The starting design is a nanobody that lies against the strands of bacterial ribosomal protein bL21, using all three CDRs and part of its framework.

Target: MYAIIMTGGKQYKVQEGDVVFLEKLAAEEGSSVTFDKVLAVSKEGNLSFGAPVLESASVSGKVLNHGKGEKIIVFKYKAKKNIRKKKGHRQPYTKVQIEKINA

Starting nanobody: EVQLQESGGGLVQAGGSLRLSCAASGSSISDANVGWYRQAPGKQREVVAVILSGGITMYVDSVKGRFTISRDNAKNTVYLQMNSLKPEDTAVYYCNVRIYGDTYTNEWGKGTLVTVSS

Co-folded model of the target and the binder:
């Protein structure tokens, strides 16, 4: 069984027991979270596709920690001077243990 | 606004193949989740295959291994390759486009008839 959830404007394929890296959530480490924007579920050979969501479905998980991804080096130019800057950027994420798909 | 046109339906013998096309116009569907549905006589419309904007595909078990959904974003078109067709696959097939954002879009094609003779 798996579900497609939407959170932080992105879609994620999840199964019970997965550890997933999501767009940063406001929830504290160690807390439980529920994802109610479930777009699709595959269960026992059946496919459900929400319009817009499967209102009777939810996905629960536990926040393991928050962090940032690998640095992305960005070159920037200023007008008239062509100044190149090396600037690190790391994408914030929340690591979540998927516990249950309620479908 | 997106407009959808299915094509590729027809009559085919059991064990045969058809390829359905869903051509979109008016707007790009590259960010859309697209589903193929079917409705047999006297039955409710059911989803058979879905392709998400990120490329993930999902199938109902009765068509898994026989049907393949795919998309060609350059042609703004989604396909359903149907192999090893069975009489129980006889239905009107519809494509459905869903775009999730500030404004939810949910558009249907007009359908294409597939008839599988025994």

Numbering runs sequentially along each chain, not by an antibody scheme. CDR2 covers target I4 and its neighbors, framework Y37 and V47 meet target F49, and CDR3 reaches target A51 and P52. Nothing here has been tested at the bench: the structures and all effects on binding are computed.

The first candidate combines S53→Q and Y59→R in CDR2 with Y100→D and Y104→W in CDR3. S53 grazes target Q11 and Y59 target L47. Y100 touches target M6, L39 and P52, hydrogen-bonding to the P52 backbone, while Y104 meets target A51 and P52. Predicted affinity decreases, and no reliable pose emerges. Aspartate may suit that nonpolar patch poorly, but its effect is not isolated.

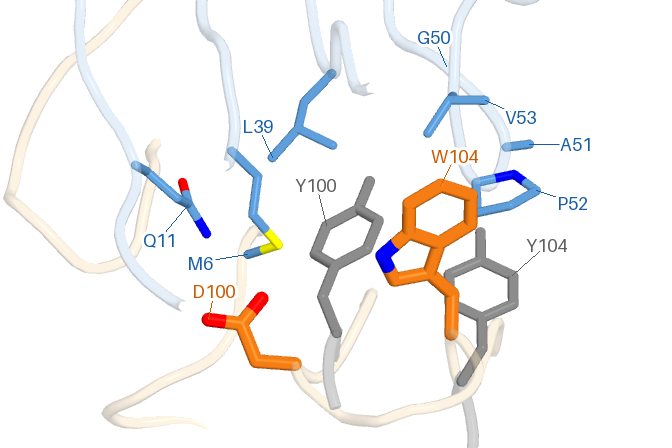
Y100→D and Y104→W overlaid on the earlier pose near target M6, L39 and P52, with old side chains gray, new ones orange and target residues blue. These views use one predicted model apiece and draw its polar contacts as dashes; the discussion ignores those that don't recur across predictions.

Next come L52→N, M58→Y, N96→M and Y100→I. L52 touches target I4, M58 spans target Y2, I4, A40 to S42 and L47, N96 skims target F49, and Y100 sits by target P52. The set is predicted to destabilize the complex. Its placement is uncertain, though polar asparagine beside target I4 is a plausible liability.

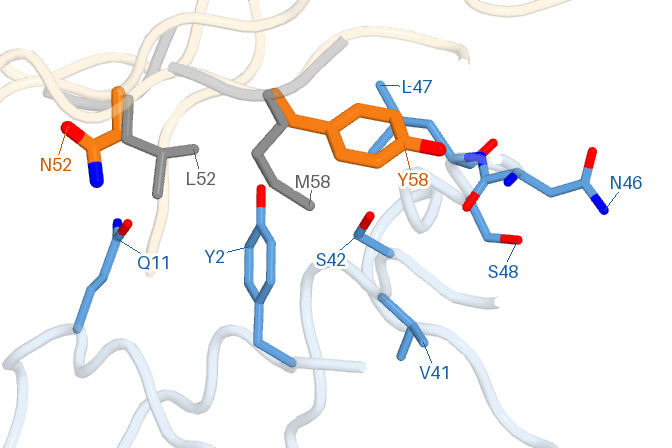
M58→Y and L52→N overlaid on the earlier pose near target Y2, Q11 and L47.

Another candidate carries V34→M, M58→V, R98→F and T103→D. Besides M58, the main contact involved is R98, which hydrogen-bonds to the target backbone at F49 and G50. V34 brushes target F49, and T103 has no consistent partner. Predicted affinity is essentially unchanged. V58 keeps target Y2, I4 and L47, F98 touches target F49, and M34 and D103 make no lasting contact. Gains and losses may cancel.

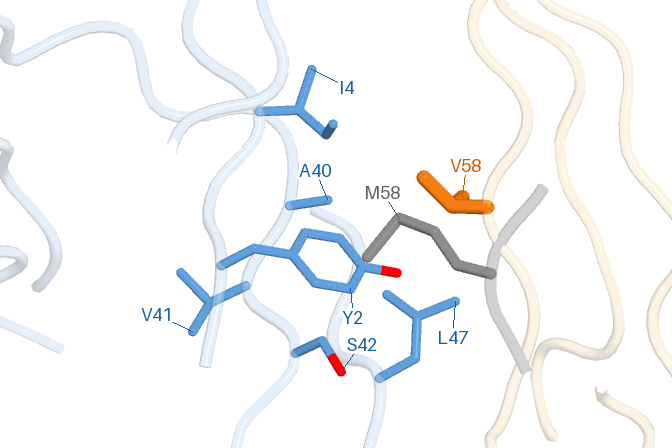
M58→V with target Y2, I4, A40 to S42 and L47.

M58→L alone alters the side chain stretching from target Y2 to S42. Predicted affinity increases sharply, making this the current lead. L58 touches target Y2, I4 and F49 and gives up A40 to S42, while binder R98 loses its packing against target F49 and A51. A compact, branched side chain probably fits here better than flexible methionine.

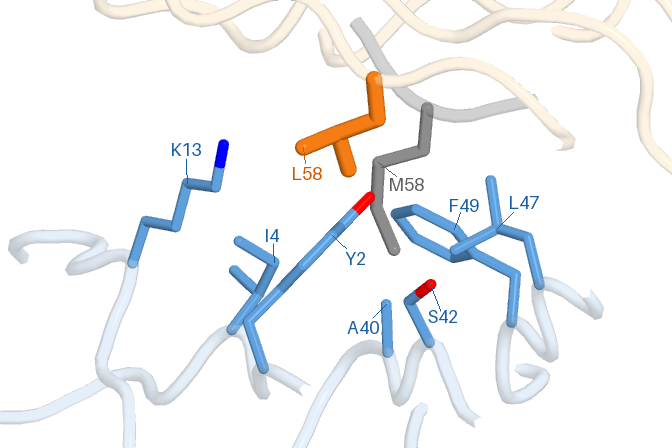
M58→L with target Y2, I4, L47 and F49.

R98→L replaces an arginine that now only hydrogen-bonds to the target G50 backbone. It is predicted to stabilize the complex and is carried forward. L98 rests against target F49 and A51, and binder N33 and L58 gain target F49 and L47, respectively, although S53 loses a hydrogen bond to target Q11. Covering this nonpolar surface seems worth more than arginine's bond.

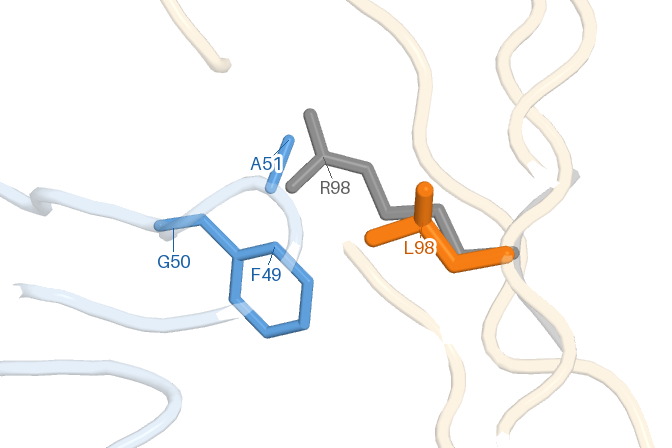
R98→L with target F49, G50 and A51.

L52→F, G54→Q, L58→V and L98→K follow together. L52 touches target I4 and F49, G54 has no regular partner, L58 meets target Y2, I4, L47 and F49, and L98 covers target F49 and A51. Predicted affinity increases, and all four join the current lead. F52 extends to target L39 and A40, while Q54 hydrogen-bonds to the target backbone at G9 and Q11. V58 holds target Y2, I4 and L47, K98 lies along target F49 to A51, and S53 regains its bond. Fuller packing and new hydrogen bonds could both contribute.

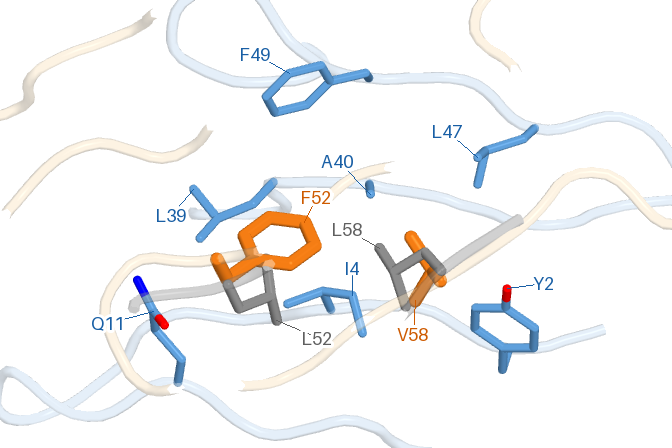
L58→V and L52→F with target Y2, I4, L39, A40 and F49.

The next candidate has V50→M, Q54→Y, V58→N and Y59→I. V50 touches target F49, Q54 bonds to target G9 and Q11, V58 sits among target Y2, I4 and L47, and Y59 grazes that patch. Predicted affinity decreases steeply, with no dependable pose. Losing glutamine's amide and putting a polar group at 58 are both possible causes.

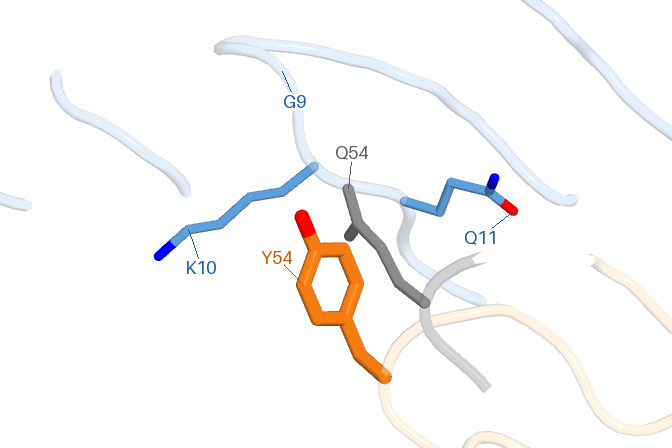
Q54→Y with target G9, K10 and Q11.

Y100→I swaps a ring that touches target P52 and bonds to its backbone. Predicted affinity holds about level, so the current lead stays. I100 keeps the contact without the bond, suggesting that the bond adds little.

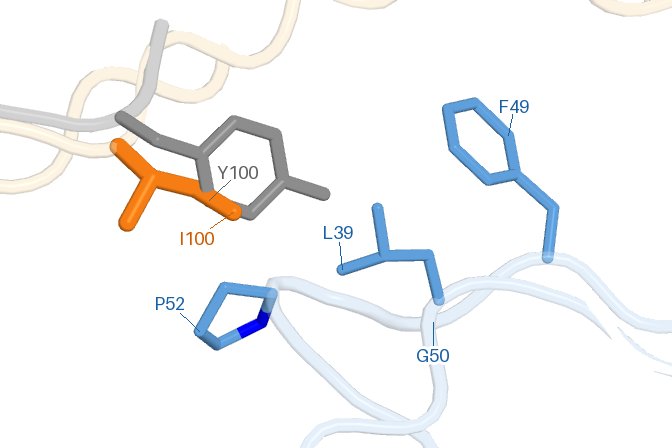
Y100→I with target L39, F49 and P52.

F52→Q changes the residue nestled among target I4, L39, A40 and F49. This is predicted to destabilize the complex severely. The model cannot place the binder with confidence, and a polar amide is probably a poor partner for that hydrophobic cluster.

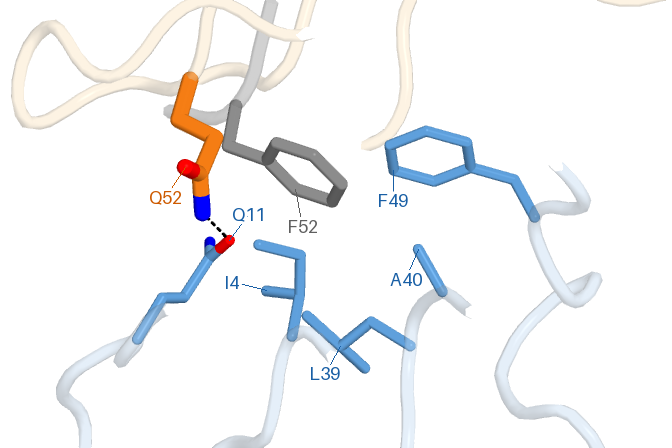
F52→Q with target I4, L39, A40 and F49.

F52→T, Q54→R, Y59→W and Y104→S involve that same cluster, the bonds to target G9 and Q11, a light touch on target Y2 and L47, and contact with target A51 and P52, respectively. A large decrease in predicted affinity results. T52 retains only target I4 from the cluster and bonds to target Q11. R54 touches target Q11 without hydrogen bonds, W59 stays peripheral, and S104 disengages. The losses at 52 and 54 are the likeliest explanation.

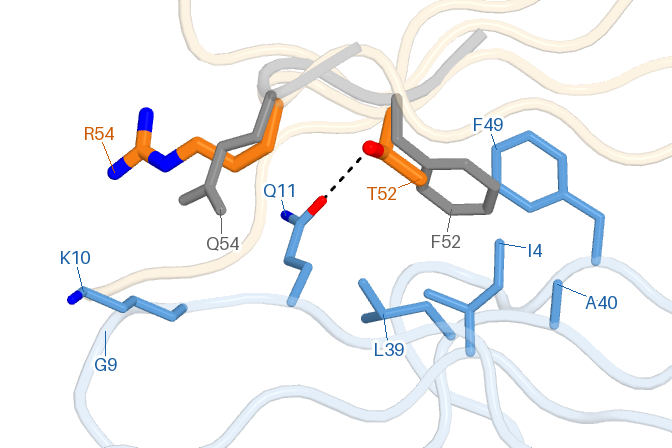
F52→T and Q54→R with target I4, G9, Q11 and F49.

V58→M restores the original residue where valine meets target Y2, I4 and L47. Predicted affinity decreases. M58 again reaches target A40 to S42, but F52 loses target L39 and Q54 loses some of its hydrogen bonds. The longer side chain may nudge CDR2 out of place despite touching more of the target.

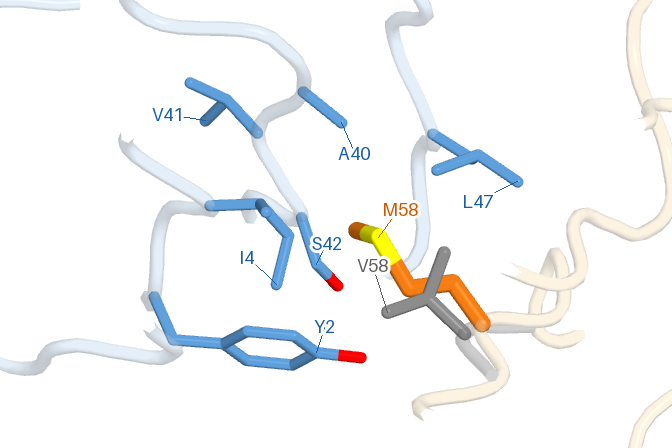
V58→M with target Y2, I4, A40 to S42 and L47.

F52→W enlarges the ring between target I4, L39, A40 and F49. The replacement is predicted to destabilize the complex greatly, and no trustworthy pose is found. Tryptophan may simply be too big for the space.

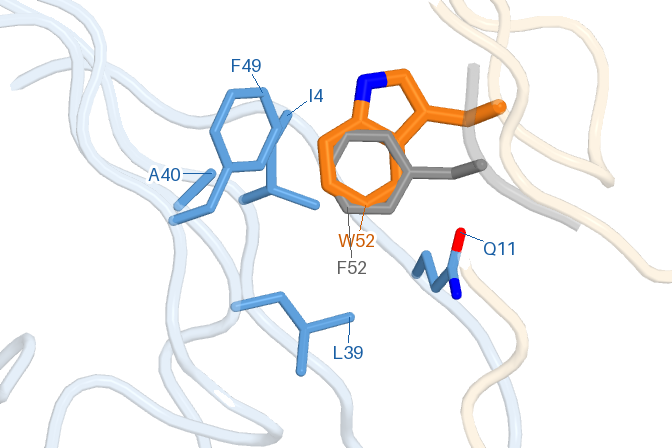
F52→W with target I4, L39, A40 and F49.

Then come F52→L, Q54→S, K98→R and D102→E. F52 occupies its cluster, Q54 bonds to target G9 and Q11, K98 runs along target F49 to A51, and D102 has no stable contact. Predicted affinity decreases substantially. L52 reaches only target I4, S54 and E102 do not engage, and R98 only bonds to the target G50 backbone. Binder N33 and Y37 also lose target F49, so thinner coverage of that ring may be part of the cost.

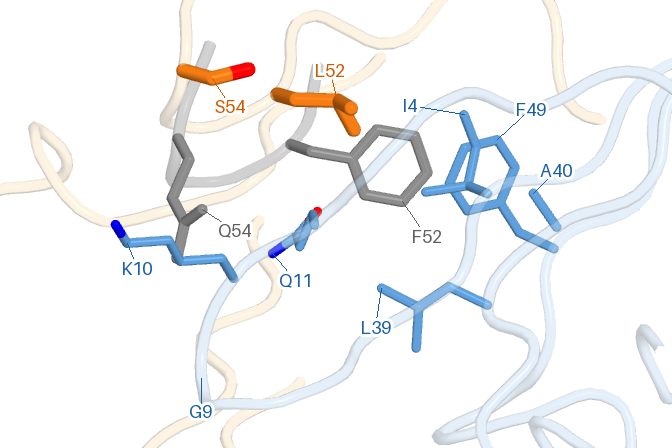
F52→L and Q54→S with target I4, G9, Q11 and F49.

Y104→N replaces the CDR3 ring lying on target A51 and P52. There is little change in predicted affinity, and it is not adopted. N104 only skims target P52, so this contact appears dispensable.

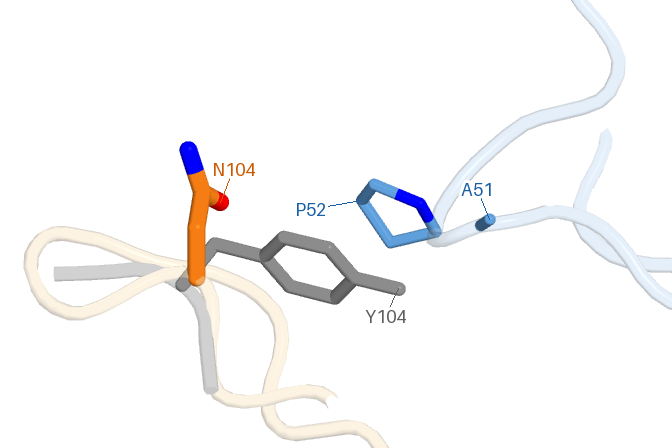
Y104→N with target A51 and P52.

In V50→Y, F52→W, Y59→L and K98→T, all the old residues touch target F49 except Y59, which brushes target Y2 and L47. The combination is predicted to destabilize the complex heavily, leaving the pose unresolved. Tryptophan at 52 could be enough by itself, so little can be concluded about the others.

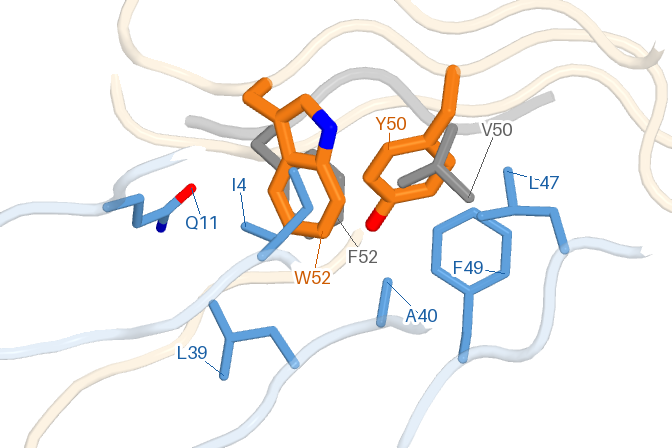
F52→W and V50→Y with target I4, L47 and F49.

K98→F replaces the chain lying along target F49, G50 and A51. Predicted affinity decreases. F98 contacts target A51 and P52 instead, and binder Y104 loses both. The rigid ring apparently cannot cover target F49 here as leucine or lysine does.

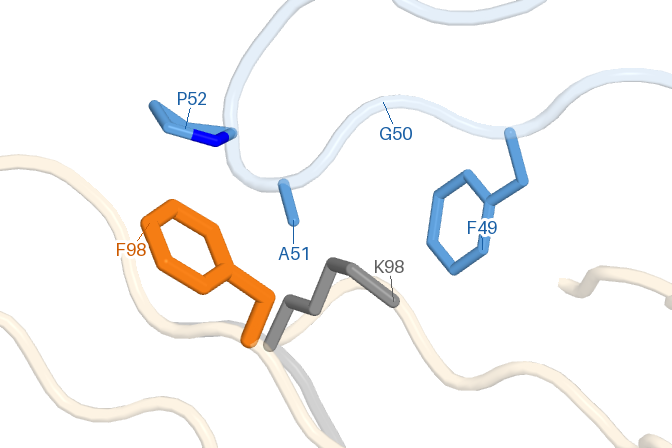
K98→F with target F49 to P52.

Another set is F52→Y, S53→N, V58→Y and Y100→H. F52 and V58 flank target I4, S53 bonds to target Q11, and Y100 meets target P52. Predicted affinity decreases markedly, without a credible pose. A buried hydroxyl at 52 or crowding at 58 might be responsible.

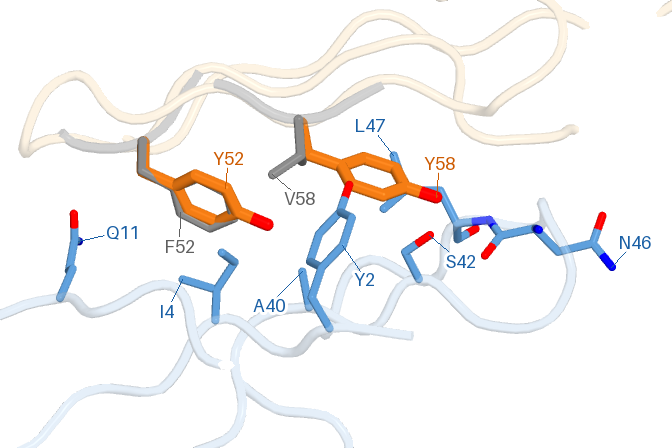
F52→Y and V58→Y overlaid on the earlier pose near target Y2, I4 and L47.

S53→L, Q54→S, I56→Y and Y100→M also come as a group. S53 and Q54 hydrogen-bond to target Q11, Q54 also to target G9, I56 touches target I4, Q11 and Y12, and Y100 meets target P52. They are predicted to destabilize the complex strongly. L53 touches target Q11 without bonding, and S54 still bonds there but misses target G9 and K10. Y56 adds target K13, and M100 touches target L39 and P52. A weakened polar network is a possible reason, though these contacts do not clearly explain so large a drop.

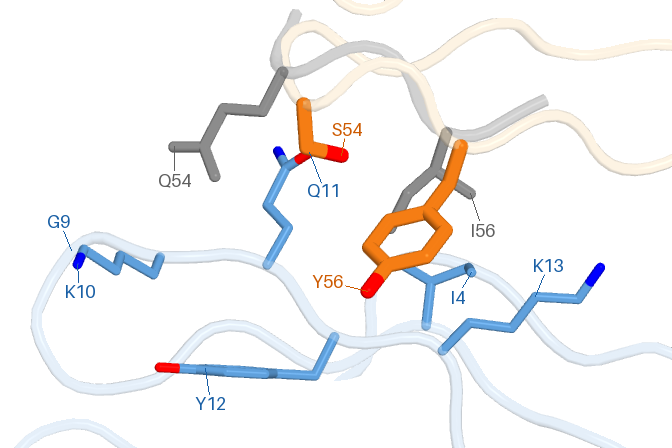
I56→Y and Q54→S with target I4 and G9 to K13.

The best design overall carries L52→F, G54→Q, M58→V and R98→K. Its interface is modelled with confidence, and its predicted affinity is far above that of the start.

Final nanobody: EVQLQESGGGLVQAGGSLRLSCAASGSSISDANVGWYRQAPGKQREVVAVIFSQGITVYVDSVKGRFTISRDNAKNTVYLQMNSLKPEDTAVYYCNVKIYGDTYTNEWGKGTLVTVSS

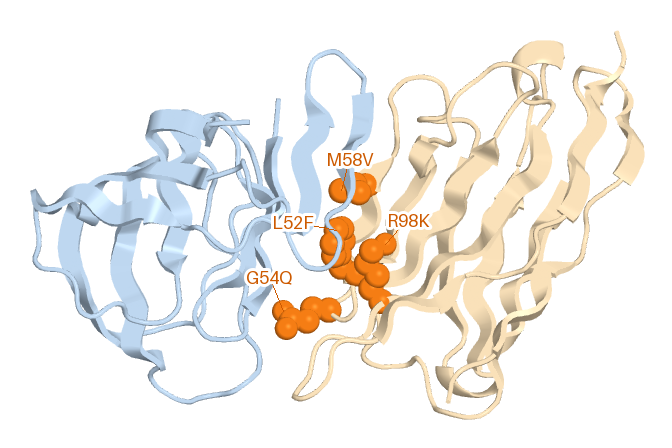
The final complex, with the target pale blue, the binder pale orange and side chains that differ from the start as orange spheres.

For this target, the predictions favor close-fitting cover of the hydrophobic surface around its I4, L47 and F49. Binder position 52 does best with phenylalanine, while polar glutamine and bulky tryptophan each cost heavily. Position 58 prefers compact, branched leucine or valine to methionine. At 98, the favored side chains lie against target F49 and A51: leucine outperforms arginine, and lysine outperforms phenylalanine.

Beside that surface, the predictions favor keeping S53 and Q54 to hydrogen-bond with the target's G9 to Q11 stretch, although neither was varied alone. Positions 100 and 104 look more forgiving, accepting isoleucine and asparagine, respectively. What they argue against is polarity or excess bulk in the hydrophobic center, and extra reach that disturbs neighboring contacts.